The target is a GIY-YIG nuclease from Alphaproteobacteria, or possibly one domain of it.

Target sequence: MSGGWVYIMTNRPDGTLYIGVTADLARRAFQHREPVGEGFTKRYGLRMLIWAEWHDSILLAIQREKTINHWRRSWKVALIVKNNPTWANLYGSLNI

Starting nanobody, numbered sequentially along the chain: DVQLVESGGGLVQPGGSLRLSCAASGRSFRHRTMGWFRQAPGKAREFVVAINFLGTTHDAVSLEGRFTISRDNAKNTVYLQINSLRPEDTAVYYCASQGPIVGPPEFTVDTFPYWGQGTLVTVSS

Predicted structure:
Amino acid sequence: MSGGWVYIMTNRPDGTLYIGVTADLARRAFQHREPVGEGFTKRYGLRMLIWAEWHDSILLAIQREKTINHWRRSWKVALIVKNNPTWANLYGSLNI
Amino acid sequence: DVQLVESGGGLVQPGGSLRLSCAASGRSFRHRTMGWFRQAPGKAREFVVAINFLGTTHDAVSLEGRFTISRDNAKNTVYLQINSLRPEDTAVYYCASQGPIVGPPEFTVDTFPYWGQGTLVTVSS
């Protein structure tokens, strides 16, 4: 079974958080930041990729995503800032 | 965790070329950013090049494109091709890895938690 990424998007440092799972992080991050077609560009408020973690099993990634989604906000923020204390947009690290 | 072992260092003439290898063991190699750093005698360890899981590369601008990183995911191996060697390239070269979490676009010692023991490259003067 293939693996997957658990990822977190936001609109600004310490902003609104969206947690998702994808097999293709670059494509999913691009869809959130650079939507296909003009109709989608203005609807995306969460454009910054701020955390992503690889799991060798998609089932484990889904379980991790569900676990993180149920956390208190303060725990979600602590997870993010441990690796990304400046809330840098990691889209540049992918250099798509 | 990963373990990293560099090889291929040695004595070379100015203007020559050298290819370093880094064998990685551990989980998730193909999804980690891998990098090369170097440390000349009496100097701080400095970033040379990195390659992410998509094959995108980043290099230190001051090295003028003489250093090329590549990866072979089937062999869990990272390579550094060094061309047009100069005496100032004399250093211990280190292979390094980020964790399975995508890191910020800052390639410093602090953003790479896993390191090999290094391999010495000496360029005669």

All structures and effects described here are computed predictions, and none has been confirmed by experiment.

## Trial 1: V102Q and P104V

The starting nanobody is the first template, the design against which substitutions are judged. In its CDR3, V102 contacts target W5, A52, L90 and L94, and P104 rests against target L90. The V102Q/P104V variant is predicted to lose much of its affinity. Q102 keeps W5 and A52 but gives up both leucines, while V104 shifts to target N83 and N84. A polar amide may suit this hydrophobic patch poorly, although either substitution could be responsible.

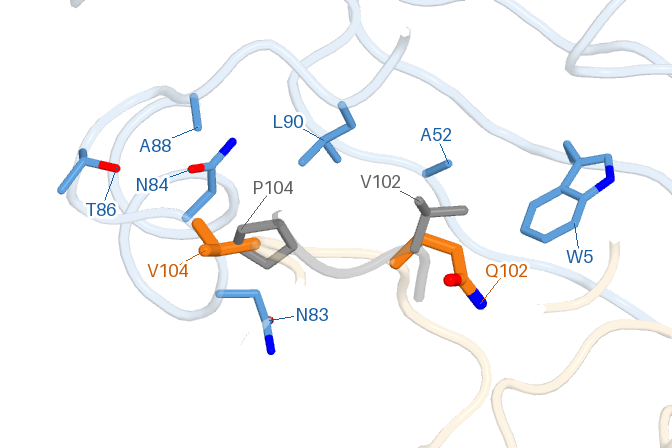
V102Q and P104V near target W5, A52, N83, N84 and L90, with old side chains gray, new ones orange and target residues blue. Only one of the repeated predictions is pictured each time, with dashes for its possible hydrogen bonds; the text counts only contacts that most of the models share.

## Trial 2: H31L

H31, in CDR1, lies against target W5 and W54. Bearing H31L, the binder is expected to bind far less strongly. The variant has no reliable docked position, which suggests that leucine's hydrophobicity cannot replace a flat ring beside these tryptophans.

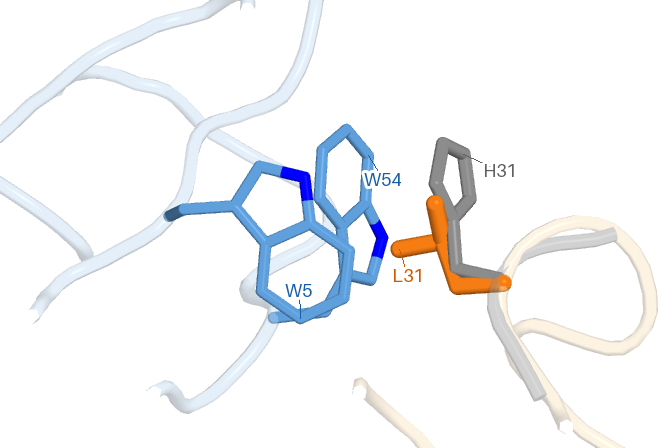
H31L, overlaid on the template's pose, with target W5 and W54.

## Trial 3: F53I and P100A

F53, in CDR2, contacts target W5 and L94, while P100, in CDR3, forms a main-chain hydrogen bond with target W54. Compared with the template, F53I with P100A produces much looser predicted binding. The complex cannot be modelled with confidence. Both side chains shrink, so lost hydrophobic surface is a plausible cause.

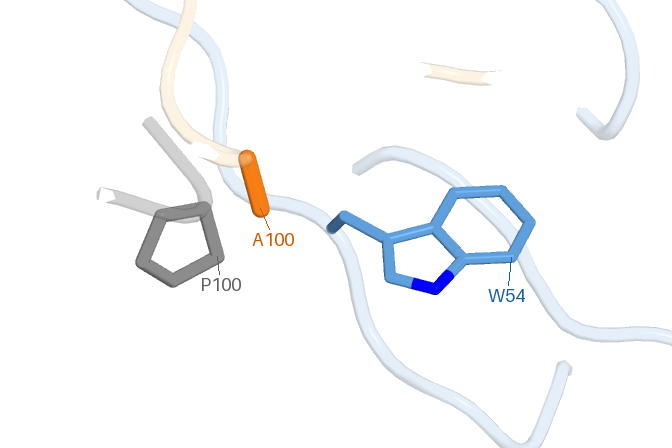
P100A beside target W54.

## Trial 4: H31Y

H31Y places a larger ring where the binder's histidine meets target W5 and W54. The variant's predicted affinity comes out behind the template's. Tyrosine still touches both tryptophans, so the contacts do not explain the loss. It fares better than leucine, suggesting that a ring helps but that histidine's size or polarity also matters.

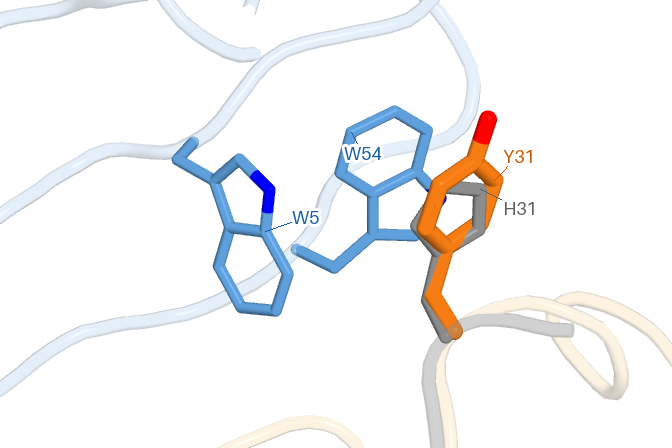
H31Y with target W5 and W54.

## Trial 5: V102I

V102I adds a carbon to the binder valine that contacts target W5, A52, L90 and L94. The variant is predicted to gain affinity and becomes the template. I102 keeps W5, A52 and the backbone hydrogen bonds to target A52 and N83, though it loses the leucines. Binder I101 now reaches target W51, and binder P104 reaches target N84. The slightly larger branched side chain may seat the whole loop better.

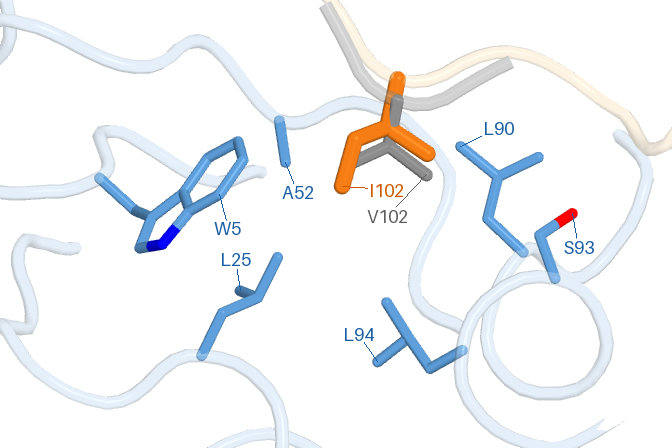
V102I among target W5, L25, A52, L90, S93 and L94.

## Trial 6: N52I and P105H

N52, in CDR2, hydrogen-bonds to the backbone of target S93, a residue that P105 in CDR3 only grazes. Bearing N52I and P105H, the binder is expected to bind less strongly. H105 gains a hydrogen bond to S93, but I52 cannot form one with its side chain and makes little contact. The exchange appears unfavorable, perhaps because the asparagine helps position CDR2.

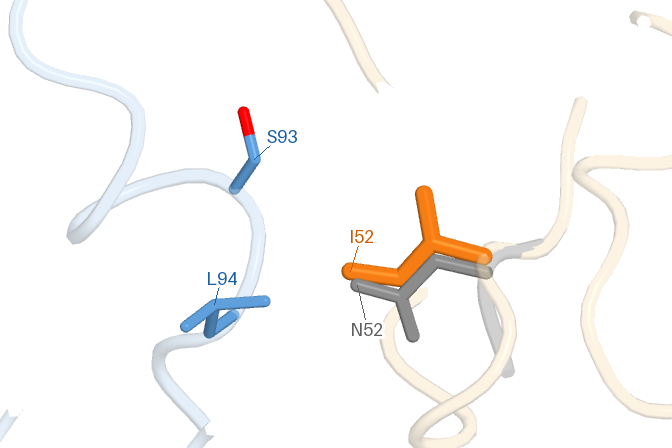
N52I near target S93 and L94.

## Trial 7: H31M and G103W

Binder H31 contacts target W5 and W54, whereas G103, in CDR3, makes only marginal contact with target N83, L90 and S93. Together, H31M and G103W produce much looser predicted binding than the template. No dependable binding geometry emerges. Methionine removes the ring at 31 and tryptophan may overfill the space at 103, but these effects cannot be separated.

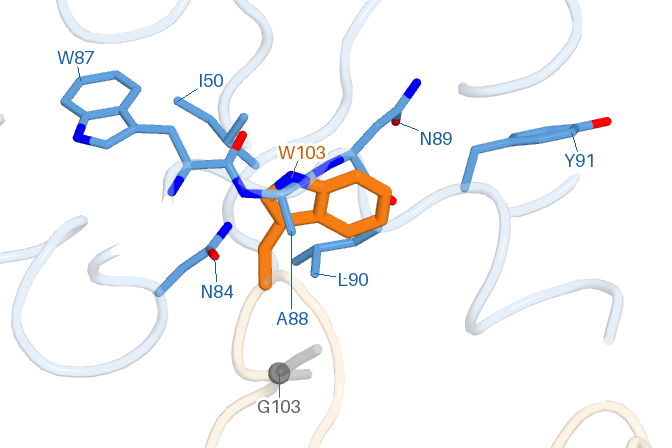
G103W, overlaid on the template's pose, near target N84, W87, A88 and L90.

## Trial 8: R27L and T56D

R27, in CDR1, forms a salt bridge with target D56, and T56, in CDR2, touches target N95 and I96. The predicted affinity of the R27L/T56D variant falls far behind the template's. L27 makes no persistent contact, while the new binder aspartate hydrogen-bonds to N95 but leaves I96. Removing the positive charge opposite the target's aspartate is a likely contributor.

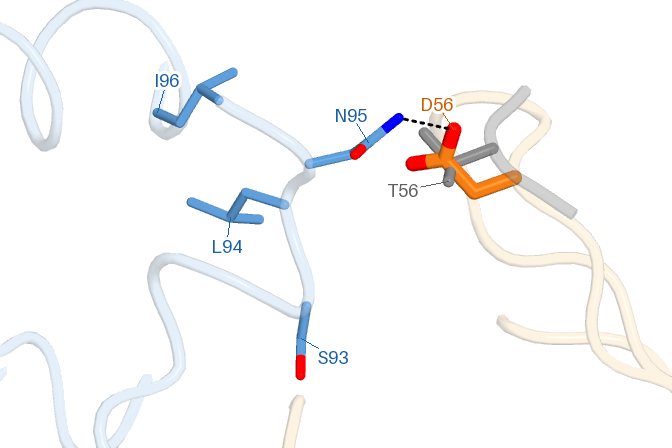
T56D beside target S93, L94, N95 and I96.

## Trial 9: I101N and I102V

In CDR3, I101 contacts target W51, E53 and N83, and I102 contacts target W5 and A52. The I101N/I102V variant is predicted to lose affinity. N101 hydrogen-bonds to the A52 backbone and keeps E53, but loses W51 and N83; V102 regains target L90 and L94. Reversing the gain of trial 5 could account for the result, leaving the effect of asparagine uncertain.

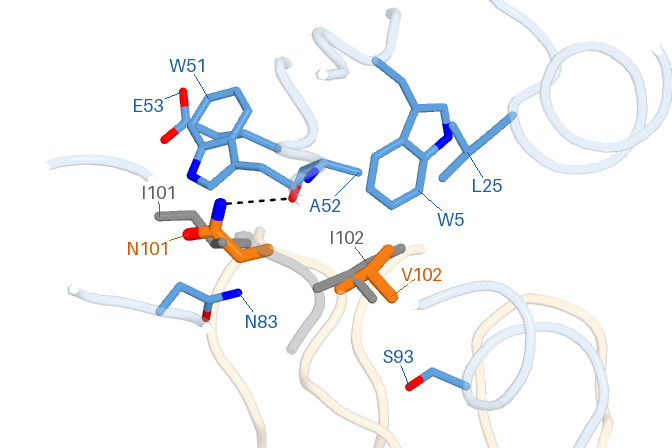
I101N and I102V with target W5, W51, A52, E53 and N83.

## Trial 10: P100L and G103S

Binder P100 lies against target W54 and bonds to its backbone, while binder G103 skims target N83, L90 and S93. Bearing P100L and G103S, the binder is expected to bind more strongly, and this variant becomes the template. L100 preserves both interactions with W54, and S103 adds a hydrogen bond to N83. That bond, a better fit of leucine against the tryptophan, or both may underlie the gain.

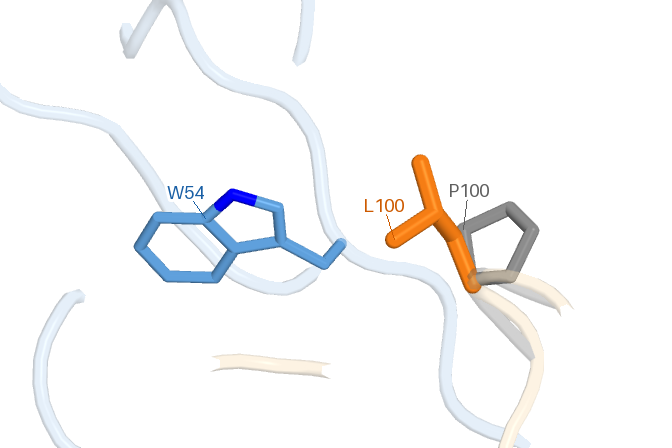
P100L beside target W54.

## Trial 11: S103F and P104L

Binder S103 hydrogen-bonds to target N83, and binder P104 sits against target N84 and L90. Relative to the template, S103F with P104L produces much looser predicted binding. F103 touches N83 without the hydrogen bond, and L104 keeps L90 but trades N84 for target A88. The aromatic ring may be too bulky, or the loop may need proline's rigidity.

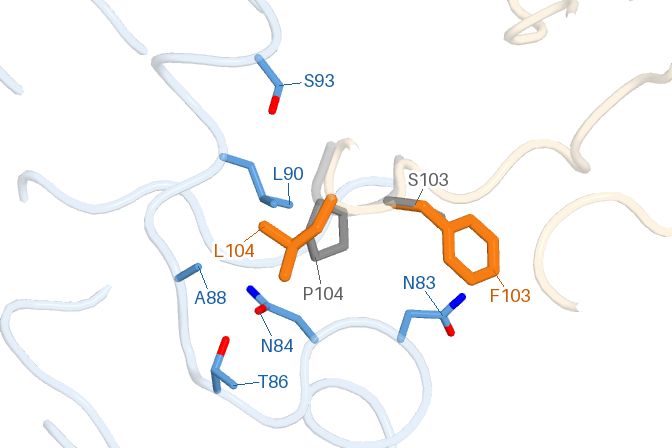
S103F and P104L near target N83, N84, A88, L90 and S93.

## Trial 12: F53W and L100F

Binder F53 contacts target W5, L25 and L94, and binder L100 contacts target W54. The predicted affinity of the F53W/L100F variant comes out far behind the template's. Both new residues keep these partners, but binder H31 loses target W5. The larger rings may crowd the region around the target's tryptophans and displace the histidine.

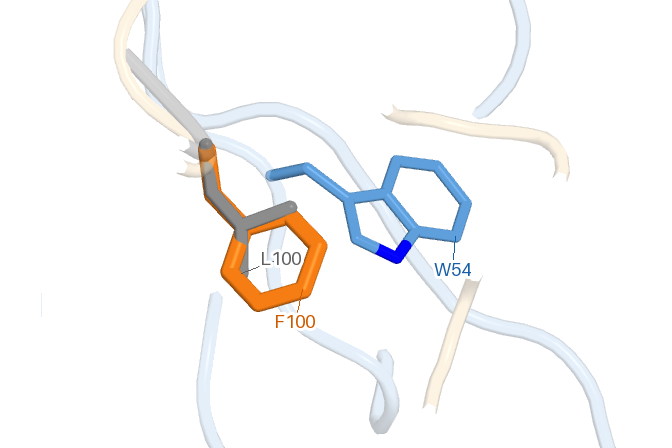
L100F beside target W54.

## Trial 13: I101P and P104S

Binder I101 meets target W51, E53 and N83, while binder P104 meets target N84 and L90. The I101P/P104S variant is predicted to lose much of its affinity. P101 loses N83, and S104 scarcely reaches L90. Neighboring binder residues also suffer: L100 loses its backbone bond to target W54, and S103 its bond to N83. Introducing one proline and removing another probably distorts CDR3 along the target's strand.

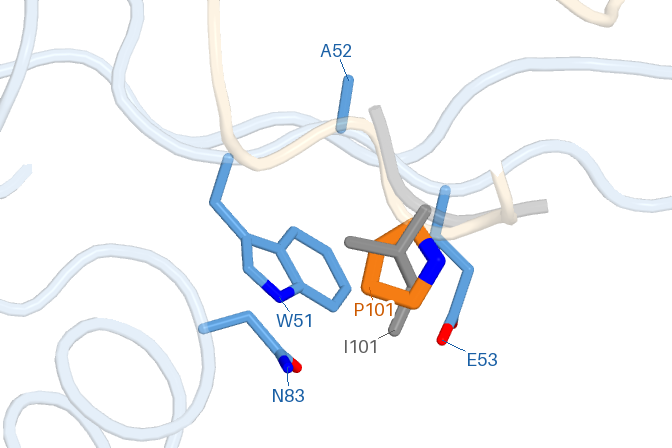
I101P with target W51, A52, E53 and N83.

## Trial 14: N52D and F53P

Binder N52 bonds to the backbone of target S93, and binder F53 contacts target W5, L25 and L94. Bearing N52D and F53P, the binder is expected to bind far less strongly. D52 loses the hydrogen bond, P53 retains only W5, and binder L54 loses L94. Aspartate lacks asparagine's side-chain hydrogen donor and proline lacks phenylalanine's reach, so both may loosen CDR2.

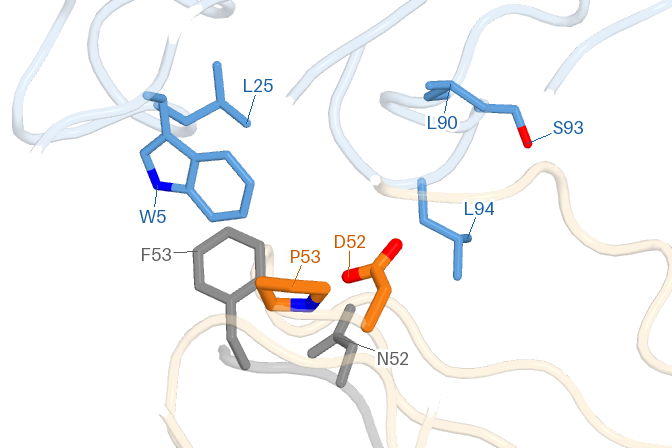
N52D and F53P near target W5, L25, L90, S93 and L94.

## Trial 15: I102H

Binder I102 rests against target W5 and A52, with backbone bonds to target A52 and N83. Compared with the template, I102H produces much looser predicted binding. The variant's placement on the target is uncertain. Taken with the glutamine in trial 1, this suggests that the site needs a branched, nonpolar side chain.

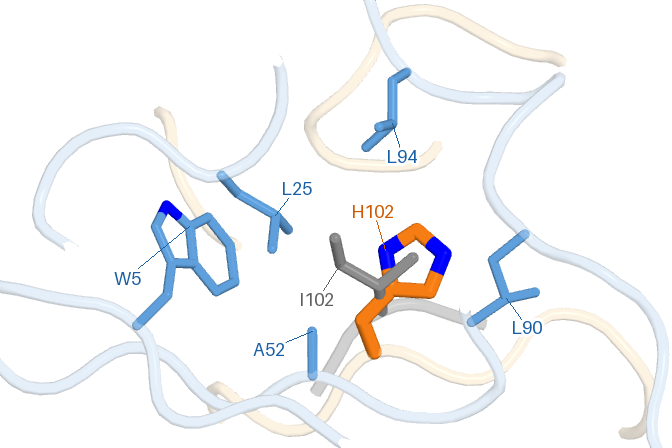
I102H among target W5, L25, A52, L90 and L94.

## Trial 16: H31W and I102H

Binder H31 and I102 both touch target W5, the former also meeting W54 and the latter A52. The predicted affinity of the H31W/I102H variant falls far behind the template's. Again no credible complex is obtained. Because I102H alone behaves this way, the trial shows only that tryptophan at 31 does not compensate.

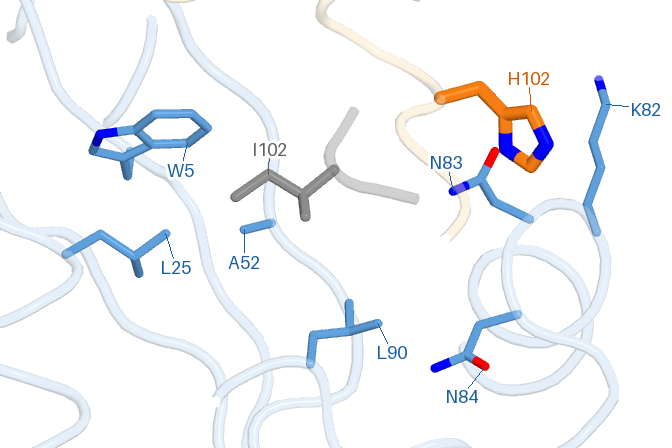
I102H, overlaid on the template's pose, near target W5, L25, A52, N83 and L90.

## Trial 17: T56A and P105V

In the current template, binder T56 bonds to the backbone of target L94 and touches I96, while binder P105 brushes target S93. The T56A/P105V variant is predicted to keep roughly the same affinity, and the template is retained. A56 contacts target N95, V105 gains contact and a backbone bond with S93, and binder S103 loses its bond to target N83. These positions may be tolerant, or the changes may cancel.

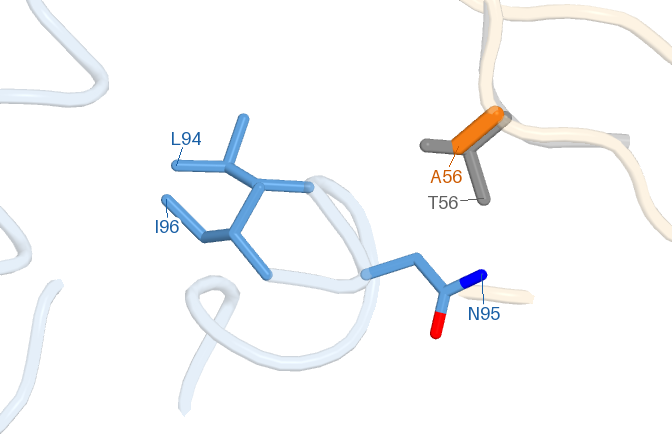
T56A beside target L94, N95 and I96.

## Trial 18: L100P and S103L

Binder L100 lies against target W54, and binder S103 hydrogen-bonds to target N83. Bearing L100P and S103L, the binder is expected to bind less strongly. P100 keeps the W54 interactions, and L103 contacts N83 and forms a backbone bond to target S93. However, binder I101 loses target W51 and N83, and binder P104 loses target N84, suggesting that the loop sits less well.

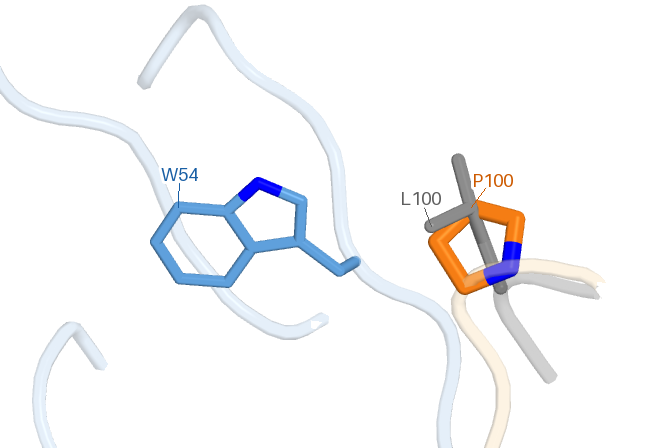
L100P beside target W54.

## Trial 19: L54V and S103L

L54, in CDR2, contacts target L94, and binder S103 bonds to target N83. Compared with the template, L54V with S103L produces tighter predicted binding, and both are carried forward. V54 touches target I96 as well as L94, L103 lies against N83, and binder T56 gains contact and a hydrogen bond with target S93. The shorter valine may let CDR2 settle closer, although its effect is not isolated. Since L103 appears here too, the loss in trial 18 more likely reflects proline at 100.

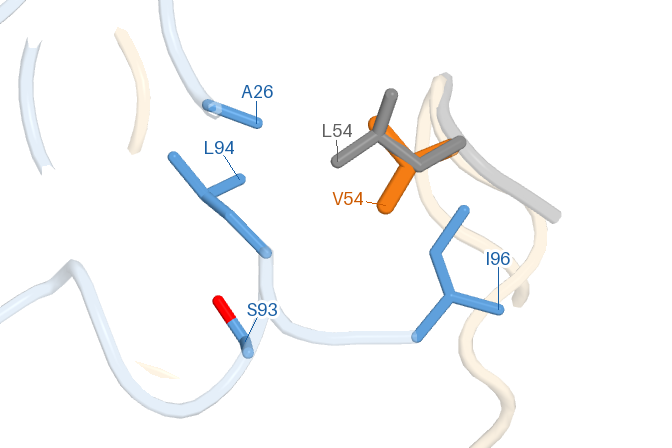
L54V near target A26, S93, L94 and I96.

## The resulting design and the target's preferences

The best design overall comes from trial 19 and differs from the start by L54V, P100L, V102I and G103L. It is predicted to bind far more strongly than the starting nanobody, through a confidently modelled interface.

Final sequence: DVQLVESGGGLVQPGGSLRLSCAASGRSFRHRTMGWFRQAPGKAREFVVAINFVGTTHDAVSLEGRFTISRDNAKNTVYLQINSLRPEDTAVYYCASQGLIILPPEFTVDTFPYWGQGTLVTVSS

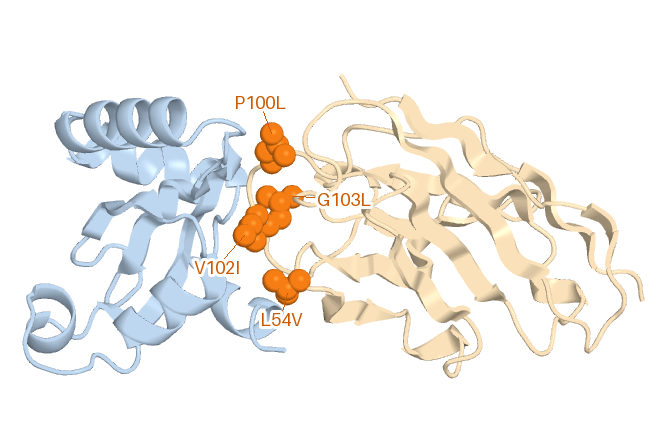
The final complex, with the target pale blue, the binder pale orange and side chains that differ from the start as orange spheres.

The predictions favor a largely aliphatic CDR3 whose backbone pairs with the target strand at A52 and W54. Isoleucine at binder position 102, against target W5, A52 and L90, is the one gain isolated by a single substitution. Around it, the favored binder residues are leucine at 100 against target W54, isoleucine at 101 against target E53 and N83, and proline at 104 against target N84, A88 and L90. Serine and leucine at 103 both appear in improved designs, so a side-chain hydrogen bond to target N83 seems dispensable.

Outside CDR3, the predictions favor histidine at binder position 31 beside target W5 and W54, phenylalanine at 53 against target W5, L25 and L94, and valine at 54 against target L94 and I96. They also support keeping binder N52 as a donor to the target S93 backbone, and binder R27 and S28 as polar partners for target D56, although R27 makes no such contact in the final model.

The clearest changes to avoid are leucine or tyrosine at binder position 31 and histidine at 102. Evidence from paired substitutions also argues, less firmly, against glutamine at 102, aromatic residues at 100 or 103, proline at 101, and any replacement tried for binder R27, N52, F53 or P104.